# Antibody replacements against a Thermococcus Mrr domain protein

Let's begin on the surface our antibody covered: a patch of loops and short stretches of helix, rich in lysines, asparagines and aromatic rings. It belonged to a restriction endonuclease type IV Mrr domain-containing protein from Thermococcus.

The target: MEGFKIKIKALTNEIIEISEMMGFKAVKELFTRDGARIDLAILKENEKILAIEFENSYKWIKQRVLYNAIKAHRDGFNRLWIVYPFNNKPLKNSWVGSFIEELGVEIEVVHPKEIGKKLKEFLKSL

The starting Fv: VH: QVQLVQSGAEVKKPGASVKVSCKAFGYTFTKYYMHWVRQAPGQGLEWVGWIDPEDGETRYAQKFQGRVTMTRDTSISTAYMELSRLRSDDTAVYYCARALEGDDDILGSWGQGTMVTVSS VL: DIQMTQSPSSVSASVGDRVTIACQASQFIYDGLNWYQQRPGKAPQLLIYAADSLASGVPSRFSGSGSGTDFTLTINSLQPEDFATYYCQQGFEYPLTFGGGTKLEIK

Predicted starting complex, target first:
Amino acid sequence: MEGFKIKIKALTNEIIEISEMMGFKAVKELFTRDGARIDLAILKENEKILAIEFENSYKWIKQRVLYNAIKAHRDGFNRLWIVYPFNNKPLKNSWVGSFIEELGVEIEVVHPKEIGKKLKEFLKSL
Amino acid sequence: QVQLVQSGAEVKKPGASVKVSCKAFGYTFTKYYMHWVRQAPGQGLEWVGWIDPEDGETRYAQKFQGRVTMTRDTSISTAYMELSRLRSDDTAVYYCARALEGDDDILGSWGQGTMVTVSS
Amino acid sequence: DIQMTQSPSSVSASVGDRVTIACQASQFIYDGLNWYQQRPGKAPQLLIYAADSLASGVPSRFSGSGSGTDFTLTINSLQPEDFATYYCQQGFEYPLTFGGGTKLEIK
Repeated sequence: MEGFKIKIKALTNEIIEISEMMGFKAVKELFTRDGARIDLAILKENEKILAIEFENSYKWIKQRVLYNAIKAHRDGFNRLWIVYPFNNKPLKNSWVGSFIEELGVEIEVVHPKEIGKKLKEFLKSL
Repeated sequence: QVQLVQSGAEVKKPGASVKVSCKAFGYTFTKYYMHWVRQAPGQGLEWVGWIDPEDGETRYAQKFQGRVTMTRDTSISTAYMELSRLRSDDTAVYYCARALEGDDDILGSWGQGTMVTVSS
Repeated sequence: DIQMTQSPSSVSASVGDRVTIACQASQFIYDGLNWYQQRPGKAPQLLIYAADSLASGVPSRFSGSGSGTDFTLTINSLQPEDFATYYCQQGFEYPLTFGGGTKLEIK
């Protein structure tokens, strides 16, 4: 896809639609107790299913992924997806991945083009 | 201090193969991708590919697929690039370059380069 | 493949001048643009990464800007050691690709 550009708003709407069609609640900009915000959260009743963070910059991406994992952990999520359009793999060959695993957060980096399919498969498996 | 030291210049005939080495110093070799970039005389830079020294995974530019093989020996912190079926237009300086901390496709530290000359 | 177009291909300038070099990507690459300096006979060195971040040890007279498709490298007070060739490079998708280079020459 040459000239490819994904708008965060459109992607957010797709995620919300999929989640609600499958019986989950999607919440935009979920506030943590510390005043930070999680970009998008998928919930079932009061259970915290999945935190989703959008990253459109590769500047310090490994450190920014760590920050997102800390936010997710502190707000009670044990699963986090980073939606990231670059081809590099910020969790591979990185101390960040193993530190996040020790924190108890299952983290994945997901390309914007694949988020819809991956989300359907994940929510179906629950 | 990060340092990449490459093997010496090579002169090859068309159809031969060349294997360039890149020995890494001053950092944990397996934690950073190693890229290879070439520069023909008087020309710009051309990406050849990368190797992940941790598990040996590689990615090559399509142009070199089938002719390039990147390997590494973690016991001596050395990456290798082998280019086969050489042609005169493979004449270039070949650089290894280490990825920057935190970003895999930013080329933070470069070797001194290895001149490969292909002539009949 | 993403084509990276640099302009100008060469520029003549004097010590103390302000020089601007442009780089255009053939598709949207967010901030996935890096700049390298190559002095004659030497390996390239990283100057700017992620469009606008200075690499370690790079003087503050260098700056980068831009996002998306249009990027600029600026040298605000040219020094003798700055006469070199400058390359942009996209790190957004494979294959990684470089601009054709801009040779900065002494006037």

Every structure and effect I describe came from computer prediction, not from measurement.

I'll label antibody residues HC or LC, for heavy or light chain, numbered sequentially along each; unlabelled residues are the target's. Each mutant was built on the best design so far, the baseline, and compared with it. Only improvements were carried forward.

## LC F92V

LC F92 rested against the target's P85 and F86, and its backbone hydrogen-bonded to that of N87. The effect of valine on predicted engagement was a steep drop. No reliable pose emerged, though a short, branched side chain may have fitted this loop poorly.

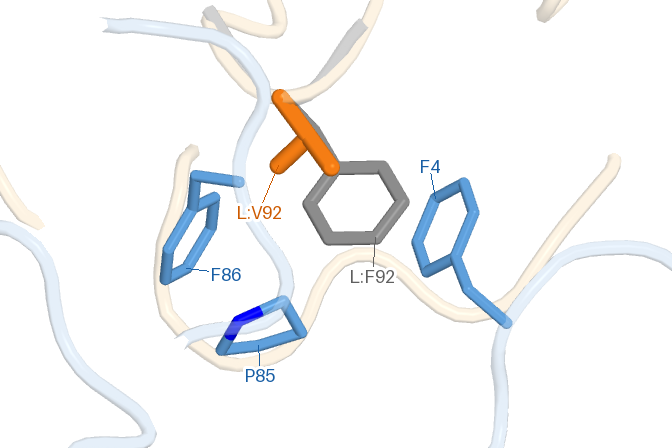
LC F92V beside F4, P85 and F86, with the old side chain gray, the new one orange and target residues blue. The close-ups each come from a single predicted structure, whose polar contacts are dashed; the text goes by what most predictions agree on, which may be fewer bonds.

## HC D52Y and LC Y94S

HC D52 formed a salt bridge with K92 and a hydrogen bond to N93, while LC Y94 lay against N87. So here was the deal with this mutant: it was predicted to bind far worse. Its placement was uncertain, and losing the charge, the ring or both could have been responsible.

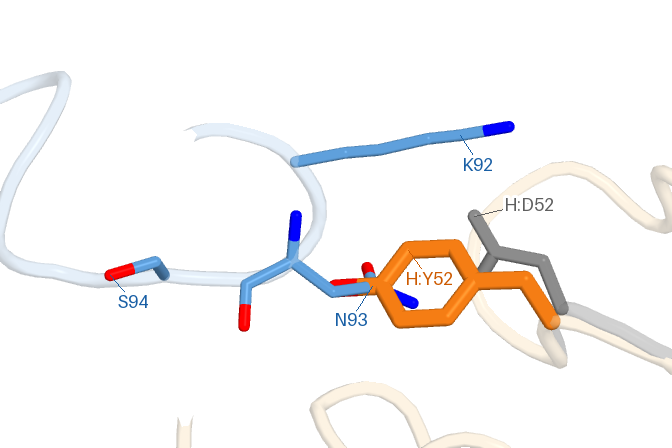
HC D52Y, laid onto the earlier design's pose, near K92, N93 and S94.

## LC S53D

LC S53 hydrogen-bonded to K59. With aspartate swapped in, modelled binding ended up much like the baseline's, so serine stayed. The aspartate packed against K59 and made a salt bridge with it. That lysine already had a partner in LC D52, so perhaps another acid added little.

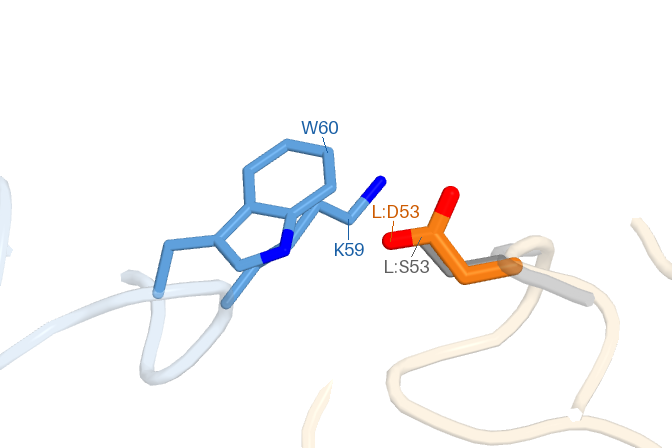
LC S53D with the target's K59 and W60.

## LC D31E

LC D31 sat against S57, hydrogen-bonding to it and to the backbone of Y58. With glutamate, predicted engagement was greatly reduced, and the antibody had no dependable pose. The charge was unchanged, so I suspect the extra methylene spoiled the hydrogen-bond geometry.

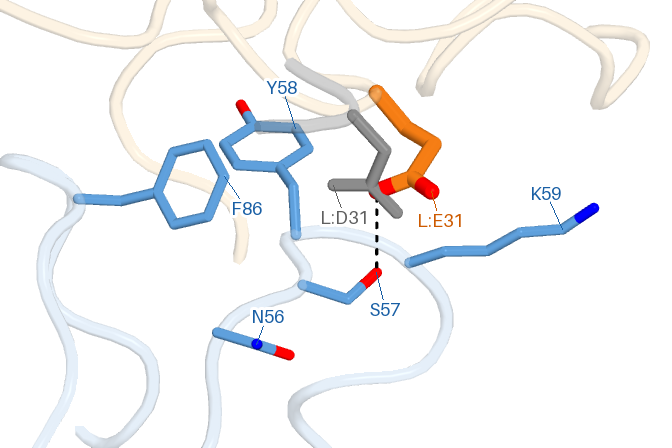
LC D31E among N56, S57, Y58 and K59.

## LC D31S

Next, serine replaced the same aspartate facing S57 and Y58. The story here was much weaker predicted binding, again without a trustworthy pose. Serine can hydrogen-bond, but it is shorter and neutral. Together, these mutants suggested that the site needed both aspartate's reach and its carboxylate.

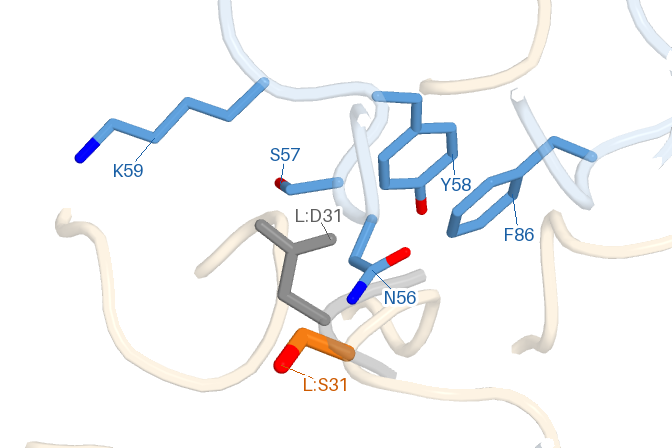
LC D31S among N56, S57, Y58 and K59.

## LC G32R

LC G32, in the first light-chain loop, only grazed Y58 and F86. Putting in arginine left a far weaker predicted binder. Its contacts could not be assigned, but such a long, charged side chain probably had no room beside those rings.

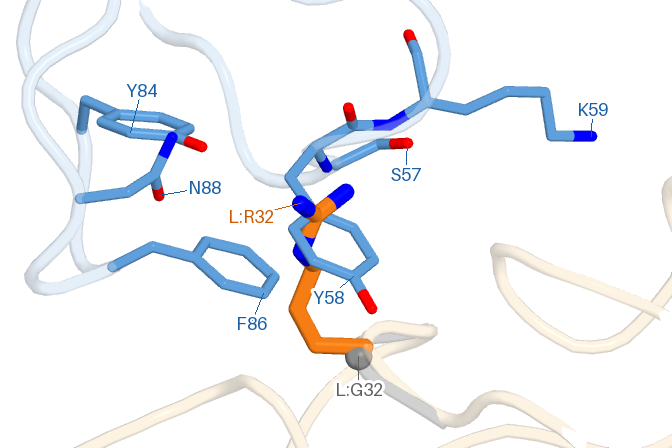
LC G32R, superimposed on the earlier design's pose, near Y58, Y84 and F86.

## LC G32A

Alanine then took the place of that same glycine at the edge of Y58 and F86. Predicted engagement improved, and this mutant became the baseline. The new methyl group packed against both rings, apparently filling a gap too small for arginine.

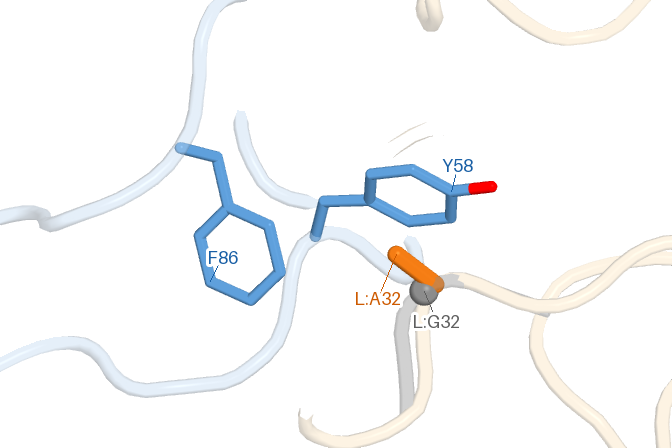
LC G32A with the target's Y58 and F86.

## LC Q27N

LC Q27 leaned on G3, near the target's amino terminus. What was the deal with asparagine? It was predicted to bind about the same, and was not kept. The shorter amide still reached G3, so the length seemed to matter little.

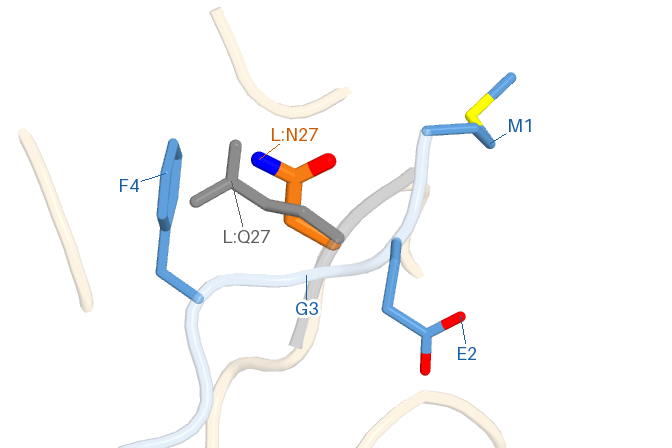
LC Q27N beside target residues M1 through F4.

## HC Y33R

HC Y33, in the first heavy-chain loop, brushed K89, K92 and N93. With arginine swapped in, the antibody ended up a weaker predicted binder. Arginine only skimmed K89, and the backbone hydrogen bond between LC F92 and N87 disappeared. A positive charge near the target's lysines may have nudged that loop away.

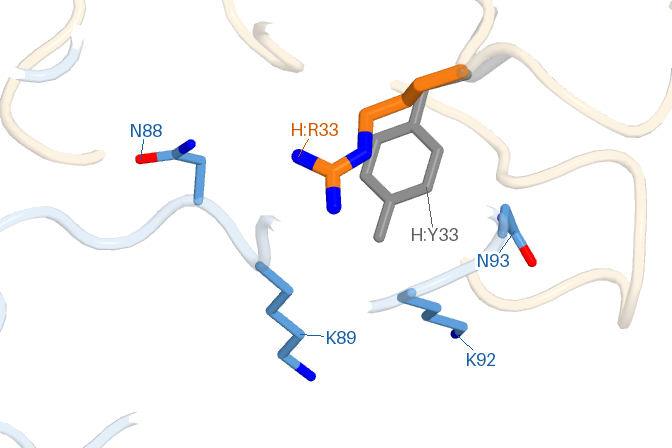
HC Y33R near N88, K89, K92 and N93.

## HC E54G

HC E54 made only glancing contact with N93. With glycine, computed engagement was comparable to the baseline, which stayed in place. Glycine had no consistent target contact, suggesting that this glutamate had contributed little.

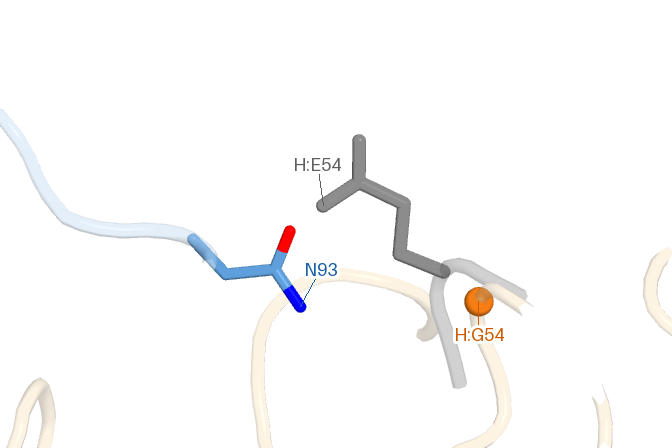
HC E54G with the target's N93.

## HC D105P and HC I106V

In the third heavy-chain loop, HC D105 hardly reached N87 and N88, while HC I106 packed against Y58. Here was the deal with this pair: it was predicted to bind better, and became the baseline, with LC A32 still aboard.

Proline packed against Y58 and N88, and valine kept the Y58 contact. HC D103 now lay against K89 and hydrogen-bonded to its backbone, and the LC Y94 backbone bonded to N87. Meanwhile, HC D104 lost its packing against N88, and LC Y30 against I6. Proline may have stiffened the loop in a useful shape, but I can't separate its share from valine's.

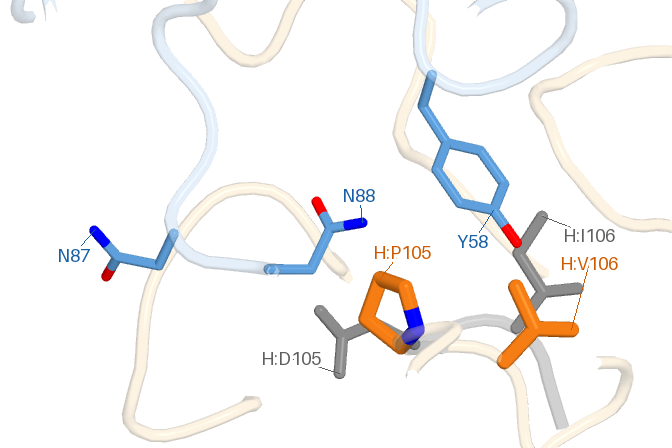
HC D105P and HC I106V with Y58, N87 and N88.

## HC E54Y and LC Y30G

HC E54 still just grazed N93. LC Y30 lay across K5, N56, P85 and F86, and hydrogen-bonded to the I6 backbone. Swapping in both replacements gave a much weaker predicted binder.

HC Y54 packed against N93 and the LC A50 backbone gained a hydrogen bond to Y58, but LC G30 made no lasting contact. Losing the broad light-chain ring was the likelier cause, although it was not tested alone.

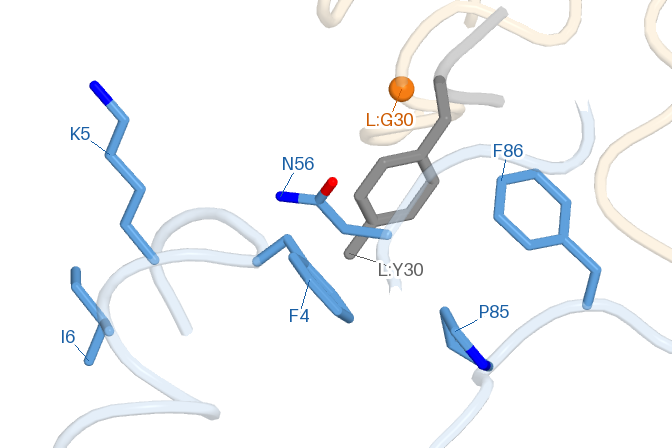
LC Y30G near K5, I6, N56, P85 and F86.

## LC A50E and LC F92Y

LC A50 nestled against Y58 and K59, while LC F92 met P85, F86 and the N87 backbone. The effect on predicted engagement was a large reduction, with no credible pose. Each replacement added bulk and polarity at a packing site, so either might have crowded the interface.

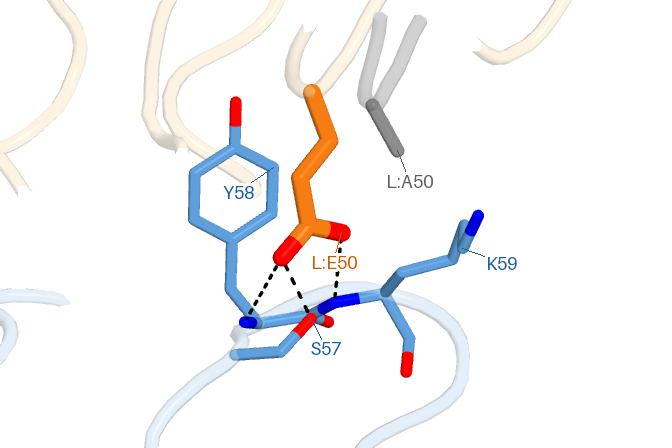
LC A50E beside S57, Y58 and K59.

## HC K31L and HC P105S

HC K31 scarcely met N93, and HC P105 rested on Y58 and N88. The verdict on this mutant was far worse predicted binding, and its position on the target was unresolved. Serine may have loosened the loop, though the leucine could also have been to blame.

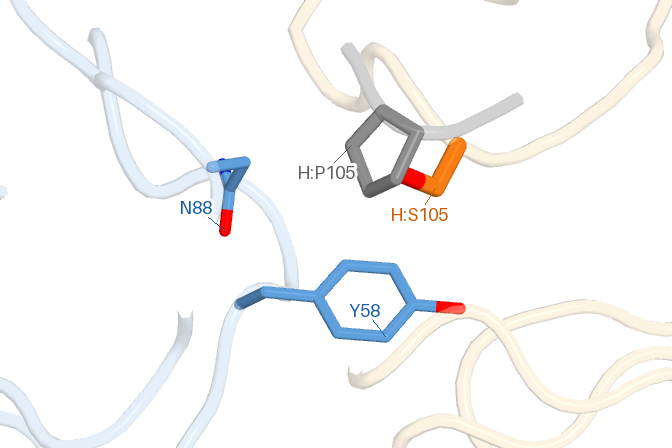
HC P105S with the target's Y58 and N88.

## LC A32G

By this point LC A32 packed against F86 alone. With glycine swapped back in, the antibody ended up a stronger predicted binder, and this became the baseline.

Glycine only brushed F86, so the contacts did not explain the gain. Alanine had helped before the heavy-chain loop changed; perhaps, with HC P105 now against Y58, its methyl no longer suited the space.

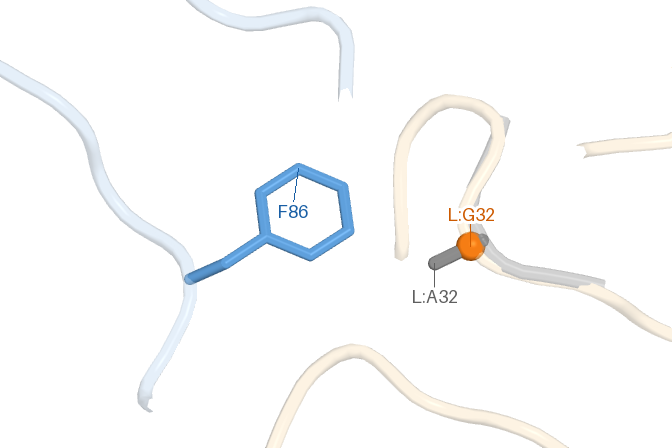
LC A32G with the target's F86.

## HC Y33W and LC F92S

HC Y33 lightly touched K92 and N93, and LC F92 still covered P85 and F86 while bonding to the N87 backbone. Predicted engagement with this pair was comparable to the baseline, so neither was kept.

Tryptophan packed against N88 and K89. Serine let go of P85 but retained F86 and the backbone bond. HC E57 gained packing against K92 and LC E93 a salt bridge with K113, while LC Y30 lost F86. The gains may have offset the missing ring, or serine may simply have been easier to accommodate than valine.

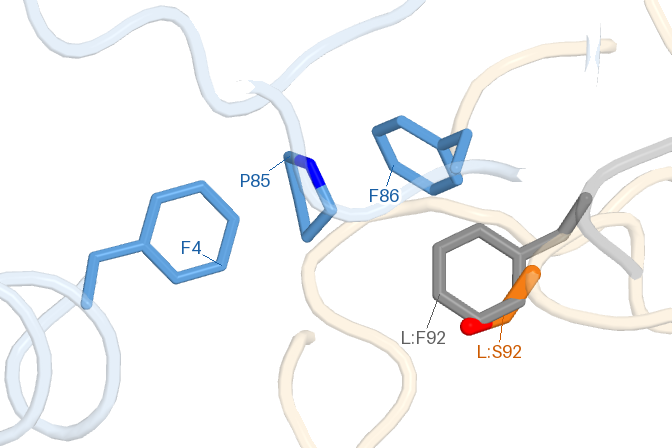
LC F92S beside F4, P85 and F86.

## The resulting design and what the target favored

The best design overall: VH: QVQLVQSGAEVKKPGASVKVSCKAFGYTFTKYYMHWVRQAPGQGLEWVGWIDPEDGETRYAQKFQGRVTMTRDTSISTAYMELSRLRSDDTAVYYCARALEGDDPVLGSWGQGTMVTVSS VL: DIQMTQSPSSVSASVGDRVTIACQASQFIYDGLNWYQQRPGKAPQLLIYAADSLASGVPSRFSGSGSGTDFTLTINSLQPEDFATYYCQQGFEYPLTFGGGTKLEIK

It differed from the start only by HC D105P and HC I106V, since LC position 32 had returned to glycine. It was predicted to bind far better than the starting antibody, with a confidently modelled interface.

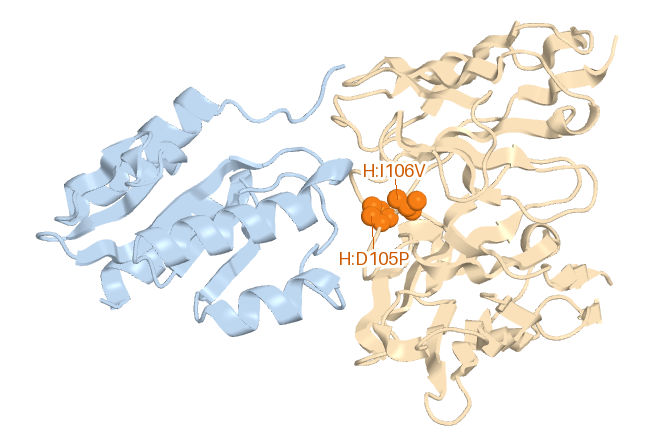
The whole final complex, with the target pale blue, the antibody pale orange and side chains that differ from the start as orange spheres.

So what should you take home? The predictions favored acids facing the target's lysines: HC D52, HC D55 and HC E57 around K92, the last also reaching K89, with HC D104 at K62 and LC D52 at K59. An extra acid at K59 brought no clear benefit. Beside S57, they favored aspartate specifically, at LC position 31.

Around Y58, they favored compact nonpolar side chains: HC P105, HC V106 and LC A50. Along the loop from P85 to K89, the best design used the rings of LC Y30, LC F92 and LC Y94, plus hydrogen bonds from HC D103. Serine at LC position 92 was tolerated alongside HC W33, whereas valine alone was not.

Finally, the predictions argued against arginine at HC position 33 or LC position 32, and probably against stripping the ring from LC Y30. They favored keeping LC position 32 tiny, with the choice of glycine or alanine depending on the heavy-chain loop.